Mutating an antibody Fv against excisionase

The target was excisionase, possibly a single domain of it, with this sequence: MSEIIQIVPSEWVTEDLLVKMTGLRPGTIARARKKSWLCGREYVHMSPDSIPKENSECLYNHKAIDQWVESLKKKQPGARQ

The starting binder was an antibody Fv: VH: QVQLQQPGTELVNPGASLKMSCKTSGYGFTYRIMHWVKQTPGQGLEWIGAIYALTGITSYSQKFKGKATLTTDTSSSTAYMQLSSLTSEDSAVYYCAREEHGALYYWGQGTSVTVSS VL: QIVLTQSPSSLAVSVGEKVTLSCKSSQSLFDAKNDDDALAWYQQKSGRSPKLLLHWVDIRASGVPDRFTGSGSGTDFTLTISSVKAEDLAVYYCQQFYDTPPTFGGGTKLEIK

This is the structural model for those sequences.
Amino acid sequence: MSEIIQIVPSEWVTEDLLVKMTGLRPGTIARARKKSWLCGREYVHMSPDSIPKENSECLYNHKAIDQWVESLKKKQPGARQ
Amino acid sequence: QVQLQQPGTELVNPGASLKMSCKTSGYGFTYRIMHWVKQTPGQGLEWIGAIYALTGITSYSQKFKGKATLTTDTSSSTAYMQLSSLTSEDSAVYYCAREEHGALYYWGQGTSVTVSS
Amino acid sequence: QIVLTQSPSSLAVSVGEKVTLSCKSSQSLFDAKNDDDALAWYQQKSGRSPKLLLHWVDIRASGVPDRFTGSGSGTDFTLTISSVKAEDLAVYYCQQFYDTPPTFGGGTKLEIK
Repeated sequence: MSEIIQIVPSEWVTEDLLVKMTGLRPGTIARARKKSWLCGREYVHMSPDSIPKENSECLYNHKAIDQWVESLKKKQPGARQ
Repeated sequence: QVQLQQPGTELVNPGASLKMSCKTSGYGFTYRIMHWVKQTPGQGLEWIGAIYALTGITSYSQKFKGKATLTTDTSSSTAYMQLSSLTSEDSAVYYCAREEHGALYYWGQGTSVTVSS
Repeated sequence: QIVLTQSPSSLAVSVGEKVTLSCKSSQSLFDAKNDDDALAWYQQKSGRSPKLLLHWVDIRASGVPDRFTGSGSGTDFTLTISSVKAEDLAVYYCQQFYDTPPTFGGGTKLEIK
């Protein structure tokens, strides 16, 4: 007798998993953090024992990032509303 | 939108302690780093320290260790700085500033502290 | 700690002139993880709190006019105002957020003739 175990990803994922889930490249992710995303909305820094720095490892809200990607599709040249 | 509110002016006696507030409005207090910056008249900007609202972990400039104590109250979205054993050298304007993308994006209007005899 | 040296310490220019302000760091501010330099510029008008102009060298903060531009890398950074307006009378500070403690330059005072 076997059990089927389904793994549902956490809302907050590592960069490696975000890249695999979304296809966004690390360079795009870094630029988005600087220009488009807000800490606490699309990402947080993992710094359990220190004050976070901009080079601290991040976790990402993949649902918020999917919404951001959808907003870019609406802005494509020739897009119809 | 994010706004930081500080008391405008504090007149205090030498040797006293002063706890000043930085009440924030808008989103995002919990996942933000609040910084405190000192400015004396005619001088530049001097970093005092920072606190991460999520964890309460602090970092202080070496000069201000033992002088400044940073705390937060997440339920009221308020950051605090306490200055101890005040002297005339502590007379300055003190800013709270909230970090975004590594830079100090949002600033309070500053608390002008005068230490008099 | 990282020392930032700003030059000139003050200058006076006419409305419409181009202004270039220098900030030099005692060590490189290049952040390899972010492929960028951890430097910001602030404007402070008399009696007011500082206002962020630029972060990561050249990224303008919301609402900052495009006459303000930043450039540089490593240890040498520049703030340029392409056509000065009367309202640009202020002290300008650079600030590094590469390492703890974050530090500020001494400021450049811009006056309008």

Numbering is sequential along each chain and follows no antibody scheme. The target site comprised helical residues E15, A30 and R33 to S36, a strand from Y43 to H45, and loops spanning W37 to R41 and S47 to N55. All structures and binding effects here were computed, not measured.

1. The first candidate carried heavy-chain S59→F + G102→K. S59 had rested against target I51, and the G102 backbone had hydrogen-bonded to target E54. It scored far below the starting design, which remained the current lead. No reliable pose emerged; either bulky replacement may have crowded the interface.

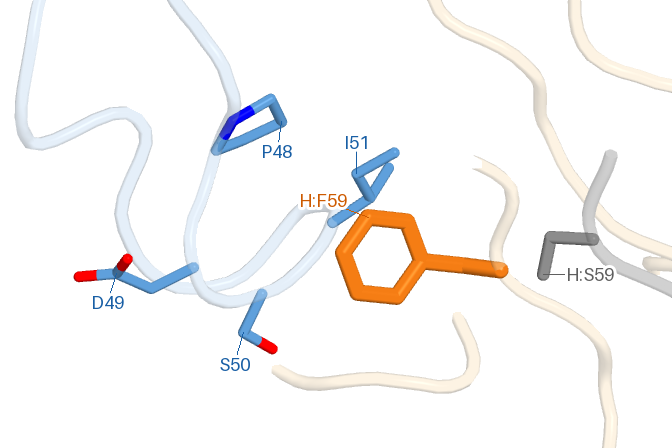
Heavy-chain S59→F, with the old side chain gray, the new one orange and target P48, D49, S50 and I51 blue. Here and below, any dashes link polar atoms that lie close in one sampled model; the text goes by what most predictions agree on, which may be fewer bonds.

2. Heavy-chain H101→M + light-chain D36→E altered two neighbours of target K34. H101 had packed against it and hydrogen-bonded to the target R33 backbone, while D36 had formed a salt bridge with K34. The pair was predicted to weaken binding. Without a dependable pose, the cause stayed unclear.

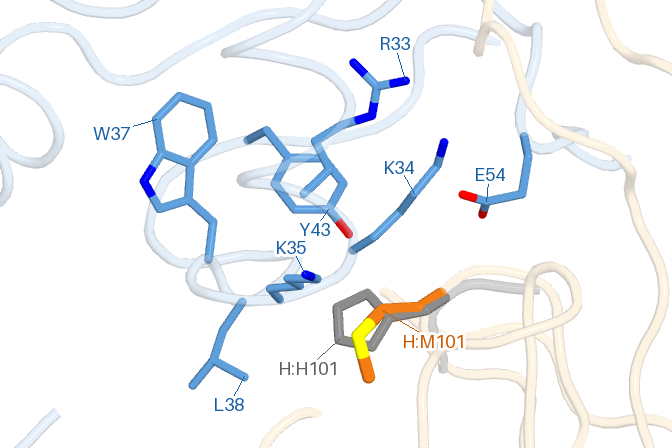
Heavy-chain H101→M near target R33, K34, K35 and L38.

3. Heavy-chain R32→I + light-chain I59→S replaced an arginine hydrogen-bonded to the target C39 backbone and an isoleucine lying against target K34 and K35. Predicted binding was essentially unchanged, and the current lead stayed. I32 made no lasting contact and S59 only grazed K35. New hydrogen bonds from heavy-chain Y52 and E100 to the backbones of target H45 and C39 may have compensated.

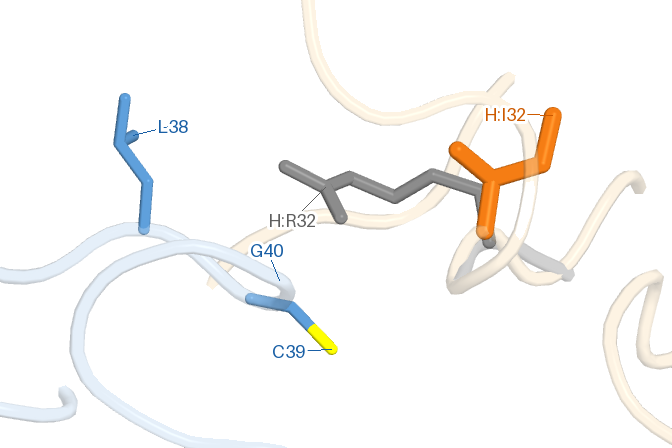
Heavy-chain R32→I beside target L38, C39 and G40.

4. Light-chain N34→F changed a CDR-L1 residue that had hydrogen-bonded with target R33, K34 and E54. The mutation was predicted to strengthen binding, and this candidate became the current lead. The ring packed against target A30, R33, K34, E54 and N55. Light-chain D31 gained a hydrogen bond to target N55, while light-chain K33 exchanged its bond to that residue's backbone for a salt bridge with target E15. Covering the nonpolar parts of these side chains, together with the neighbouring changes, probably outweighed the lost bonds.

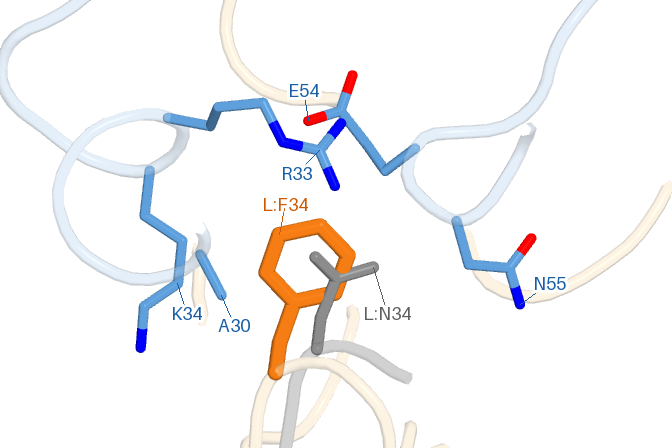
Light-chain N34→F among target A30, R33, K34, E54 and N55.

5. Heavy-chain L104→M + light-chain F34→Q changed a CDR-H3 residue without stable target contact and the ring covering target A30, R33, K34, E54 and N55. The candidate scored below the current lead. M104 also lacked stable contact. Q34 recovered the asparagine's hydrogen bonds, but the ring packing and the salt bridge to target E15 disappeared, making position 34 the likelier cause.

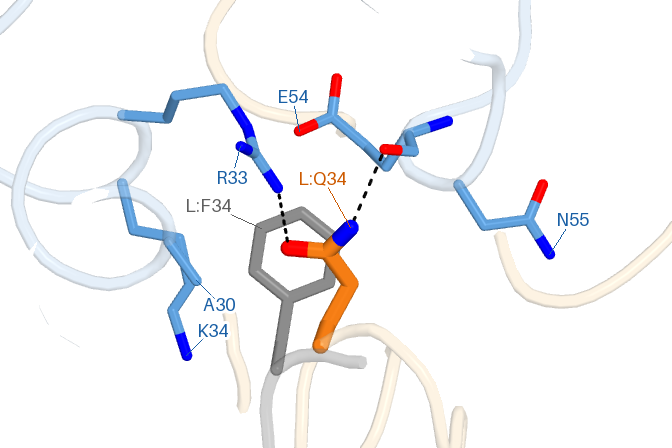
Light-chain F34→Q with target A30, R33, K34, E54 and N55.

6. Light-chain F34→T put a small, branched residue in place of the same ring. Weaker binding was predicted. The complex could not be modelled confidently, but threonine was plausibly too short to span the target's helix and loop.

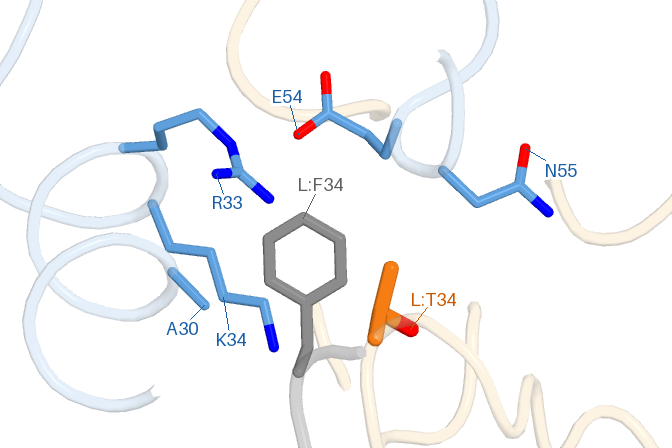
Light-chain F34→T facing target A30, R33, K34, E54 and N55.

7. Heavy-chain Y52→V removed a CDR-H2 ring that had leaned on target P52. It scored about level with the current lead and was not kept. Valine only brushed target I51 and P52, and light-chain K33 stopped packing against target N55, suggesting that neither packing contact was essential.

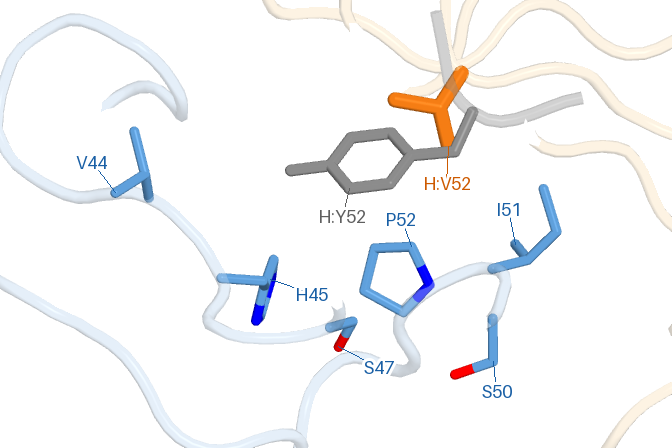
Heavy-chain Y52→V near target H45, I51 and P52.

8. Heavy-chain Y31→D + light-chain W56→E exchanged two aromatics for acids. Y31 had covered target C39, G40 and V44, and W56 had lain against target K34 and E54. The mutations were predicted to weaken binding greatly, and no trustworthy pose remained. Lost packing or repulsion from target E54 could have been responsible.

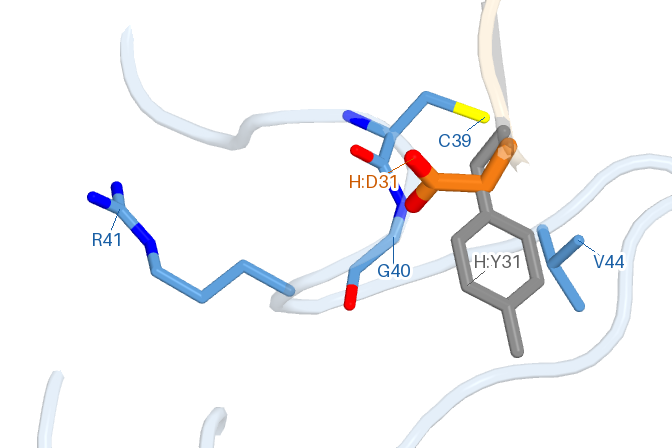
Heavy-chain Y31→D laid onto the earlier design's pose, with target C39, G40, R41 and V44.

9. Heavy-chain T55→N + I57→A both lay in CDR-H2, where T55 had skimmed target S47 and I57 had packed against target D49 and S50. This candidate scored above the current lead and replaced it. The asparagine hydrogen-bonded to the backbones of target S47, P48 and S50 and rested on P48, while A57 kept contact with S50. An amide probably suited this loop's exposed backbone, though neither mutation was tested alone.

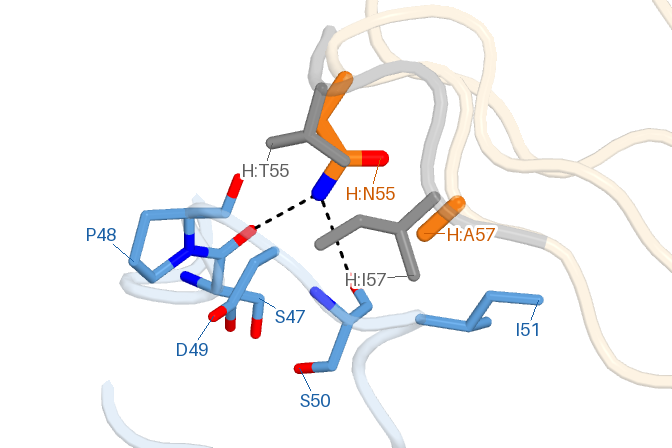
Heavy-chain T55→N + I57→A along target S47 to I51.

10. Heavy-chain A57→E + light-chain F34→D introduced acids where alanine had touched target S50 and phenylalanine had covered the patch around target K34 and E54. Predicted binding weakened sharply. No pose was reliable, but repulsion from target D49 and E54 may have compounded the loss of the ring.

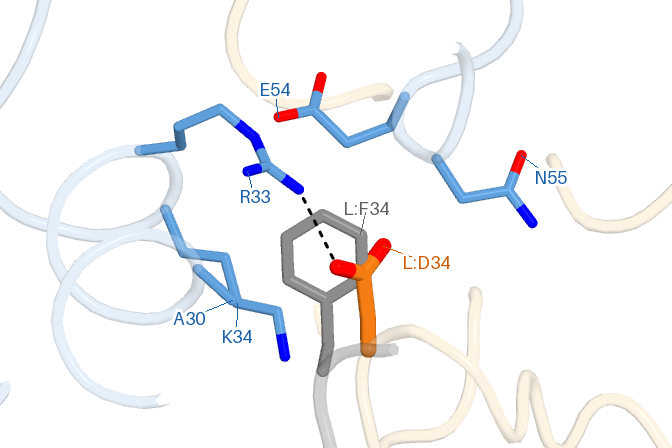
Light-chain F34→D beside target A30, R33, K34, E54 and N55.

11. Light-chain H55→W + W56→T changed a framework histidine that had scarcely reached target K34 and the CDR-L2 tryptophan packed against target K34 and E54. The candidate scored far below the current lead and had no convincing pose. As in candidate 8, losing W56 was a possible cause, although added bulk at light-chain 55 could also have interfered.

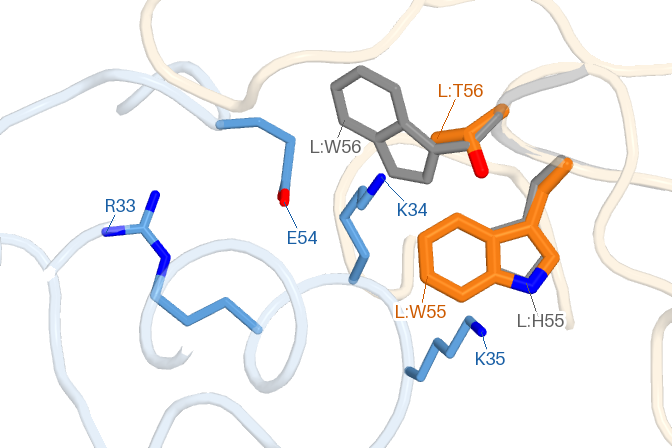
Light-chain H55→W + W56→T laid onto the earlier design's pose, with target R33, K34, K35 and E54.

12. Heavy-chain R32→Q + E99→Q neutralized two charges. R32 had bonded to the target C39 backbone, and E99 in CDR-H3 had sat close to target E54. The pair was predicted to strengthen binding and was carried forward. Q32 kept the C39 bond, Q99 hydrogen-bonded to E54, and heavy-chain Y52 and E100 gained bonds to the backbones of target H45 and C39. Relief of the repulsion between acids was a plausible explanation, but the two mutations were not separated.

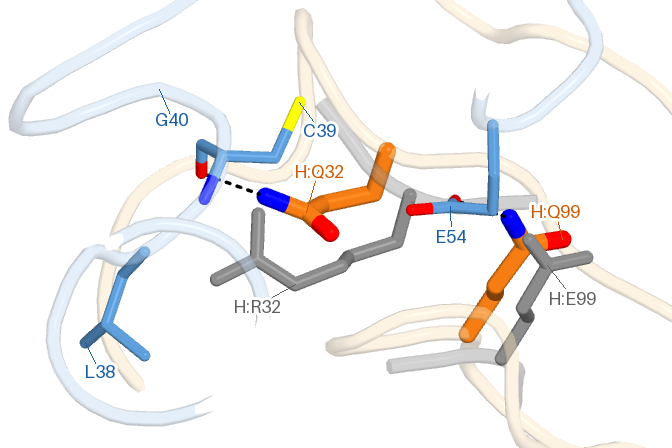
Heavy-chain R32→Q + E99→Q with target L38, C39, G40 and E54.

13. In heavy-chain Y27→F + light-chain P102→Y, the original tyrosine had touched target L38 and R41, and the proline had made no persistent contact. Predicted binding hardly moved, and the current lead stood. F27 lay against target G40 and R41, and Y102 grazed target P52. Any gain may have been offset by lost heavy-chain contacts with target S50, I51 and E54.

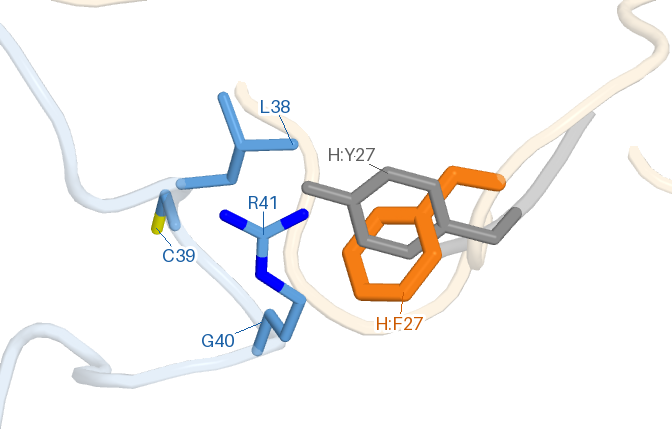
Heavy-chain Y27→F beside target L38 to R41.

14. Light-chain Y98→L changed a CDR-L3 residue in marginal contact with target K53. It scored on a par with the current lead and was not adopted. Leucine touched K53 just as lightly, consistent with a peripheral position.

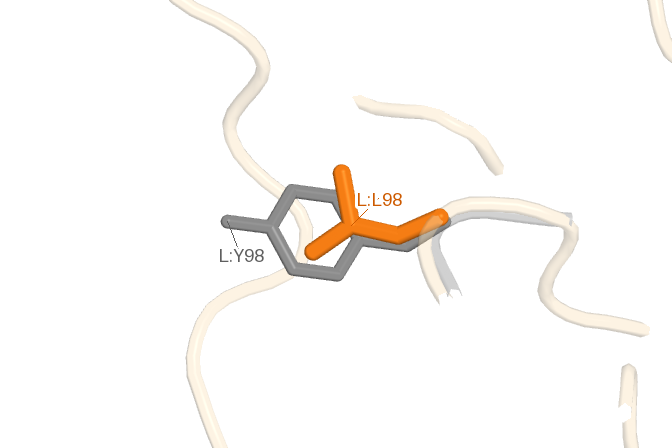
Light-chain Y98→L, with no target residue near enough to be drawn.

15. Heavy-chain A57→S + light-chain F34→S placed serines at the contact with target S50 and at the ring's patch around target K34. Much weaker binding was predicted. S57 added hydrogen bonds to the backbones of target D49 and S50, but S34 hardly reached target K34 and N55. The salt bridge to target E15 and heavy-chain H101's contact with target K35 also vanished. Removing the ring probably dominated.

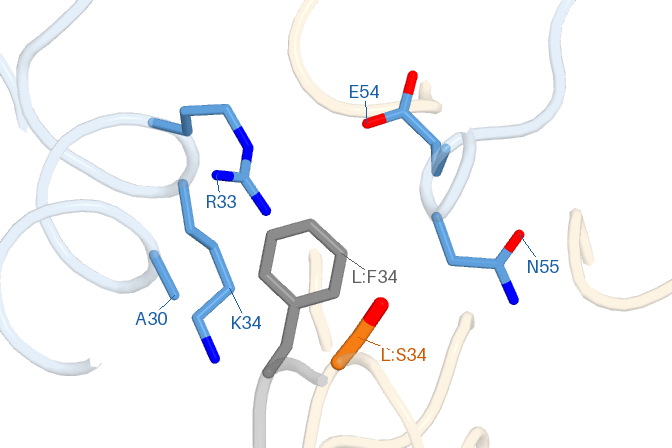
Light-chain F34→S among target A30, R33, K34, E54 and N55.

16. Light-chain F34→N restored the starting residue where the ring had packed across the target's helix and loop. The reversion scored below the current lead. Asparagine's hydrogen bonds returned, but the light chain lost its salt bridges to target E15 and K53. This mirrored candidate 4 and suggested that polar bonds here could not replace the ring and its accompanying contacts.

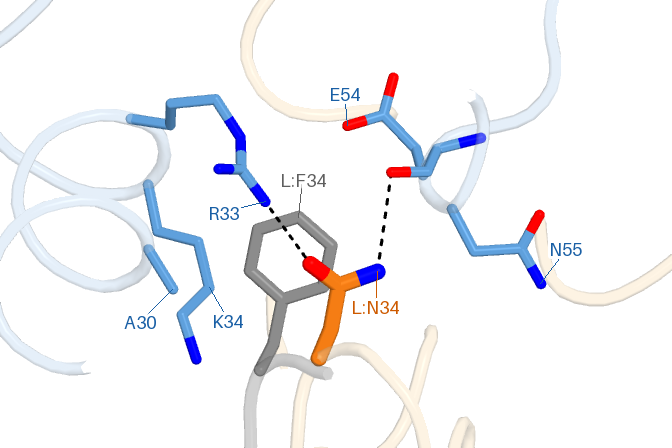
Light-chain F34→N with target A30, R33, K34, E54 and N55.

17. Heavy-chain Y31→K + light-chain F34→Y replaced the tyrosine on target G40 and V44 and added a hydroxyl to the ring beside target R33 and E54. Together they were predicted to weaken binding. Both residues kept their packing partners, and Y34 added hydrogen bonds to R33 and the E54 backbone, but the salt bridge to target E15 was lost. That loss or poorer packing by lysine may have mattered; the contacts did not settle which.

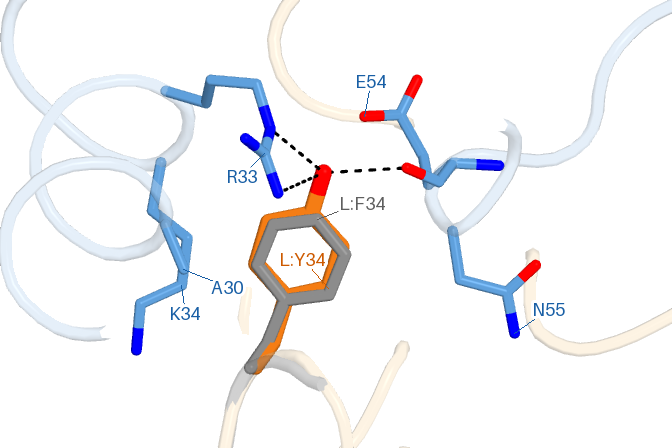
Light-chain F34→Y facing target A30, R33, K34, E54 and N55.

18. Heavy-chain Y27→I + light-chain D36→S changed the tyrosine against target L38 and R41 and the aspartate paired with target K34. The candidate scored about even with the current lead, which was retained. I27 had no stable contact and S36 only brushed K34, so both original interactions appeared dispensable.

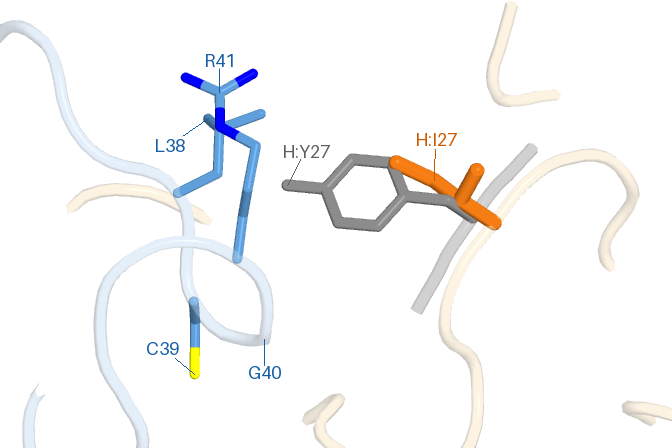
Heavy-chain Y27→I near target L38 to R41.

The best design was candidate 12, carrying heavy-chain R32→Q + T55→N + I57→A + E99→Q and light-chain N34→F. It scored far above the start, and its interface was predicted with moderate confidence.

Final sequence: VH: QVQLQQPGTELVNPGASLKMSCKTSGYGFTYQIMHWVKQTPGQGLEWIGAIYALNGATSYSQKFKGKATLTTDTSSSTAYMQLSSLTSEDSAVYYCARQEHGALYYWGQGTSVTVSS VL: QIVLTQSPSSLAVSVGEKVTLSCKSSQSLFDAKFDDDALAWYQQKSGRSPKLLLHWVDIRASGVPDRFTGSGSGTDFTLTISSVKAEDLAVYYCQQFYDTPPTFGGGTKLEIK

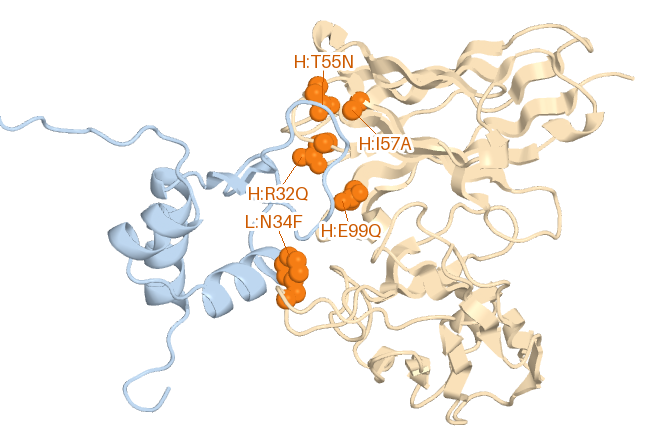
The whole final complex, with the target pale blue, the binder pale orange and side chains that differ from the start as orange spheres.

The predictions most clearly favored phenylalanine at light-chain 34, spanning target A30, R33, K34, E54 and N55, accompanied by a salt bridge from light-chain K33 to target E15. They also favored two heavy-chain pairs: asparagine at 55 with alanine at 57 along the target's S47 to S50 loop, and neutral glutamines at 32 and 99 facing target C39 and E54.

Heavy-chain Y31, H101 and G102 and light-chain W56 seemed worth keeping, though each was changed only alongside another mutation. Heavy-chain 27 and 52 and light-chain 59 and 98 tolerated the substitutions tried. The predictions argued against small or polar replacements at light-chain 34 and, less certainly, against acids near target E54 or D49 and added bulk at heavy-chain 59 or 102.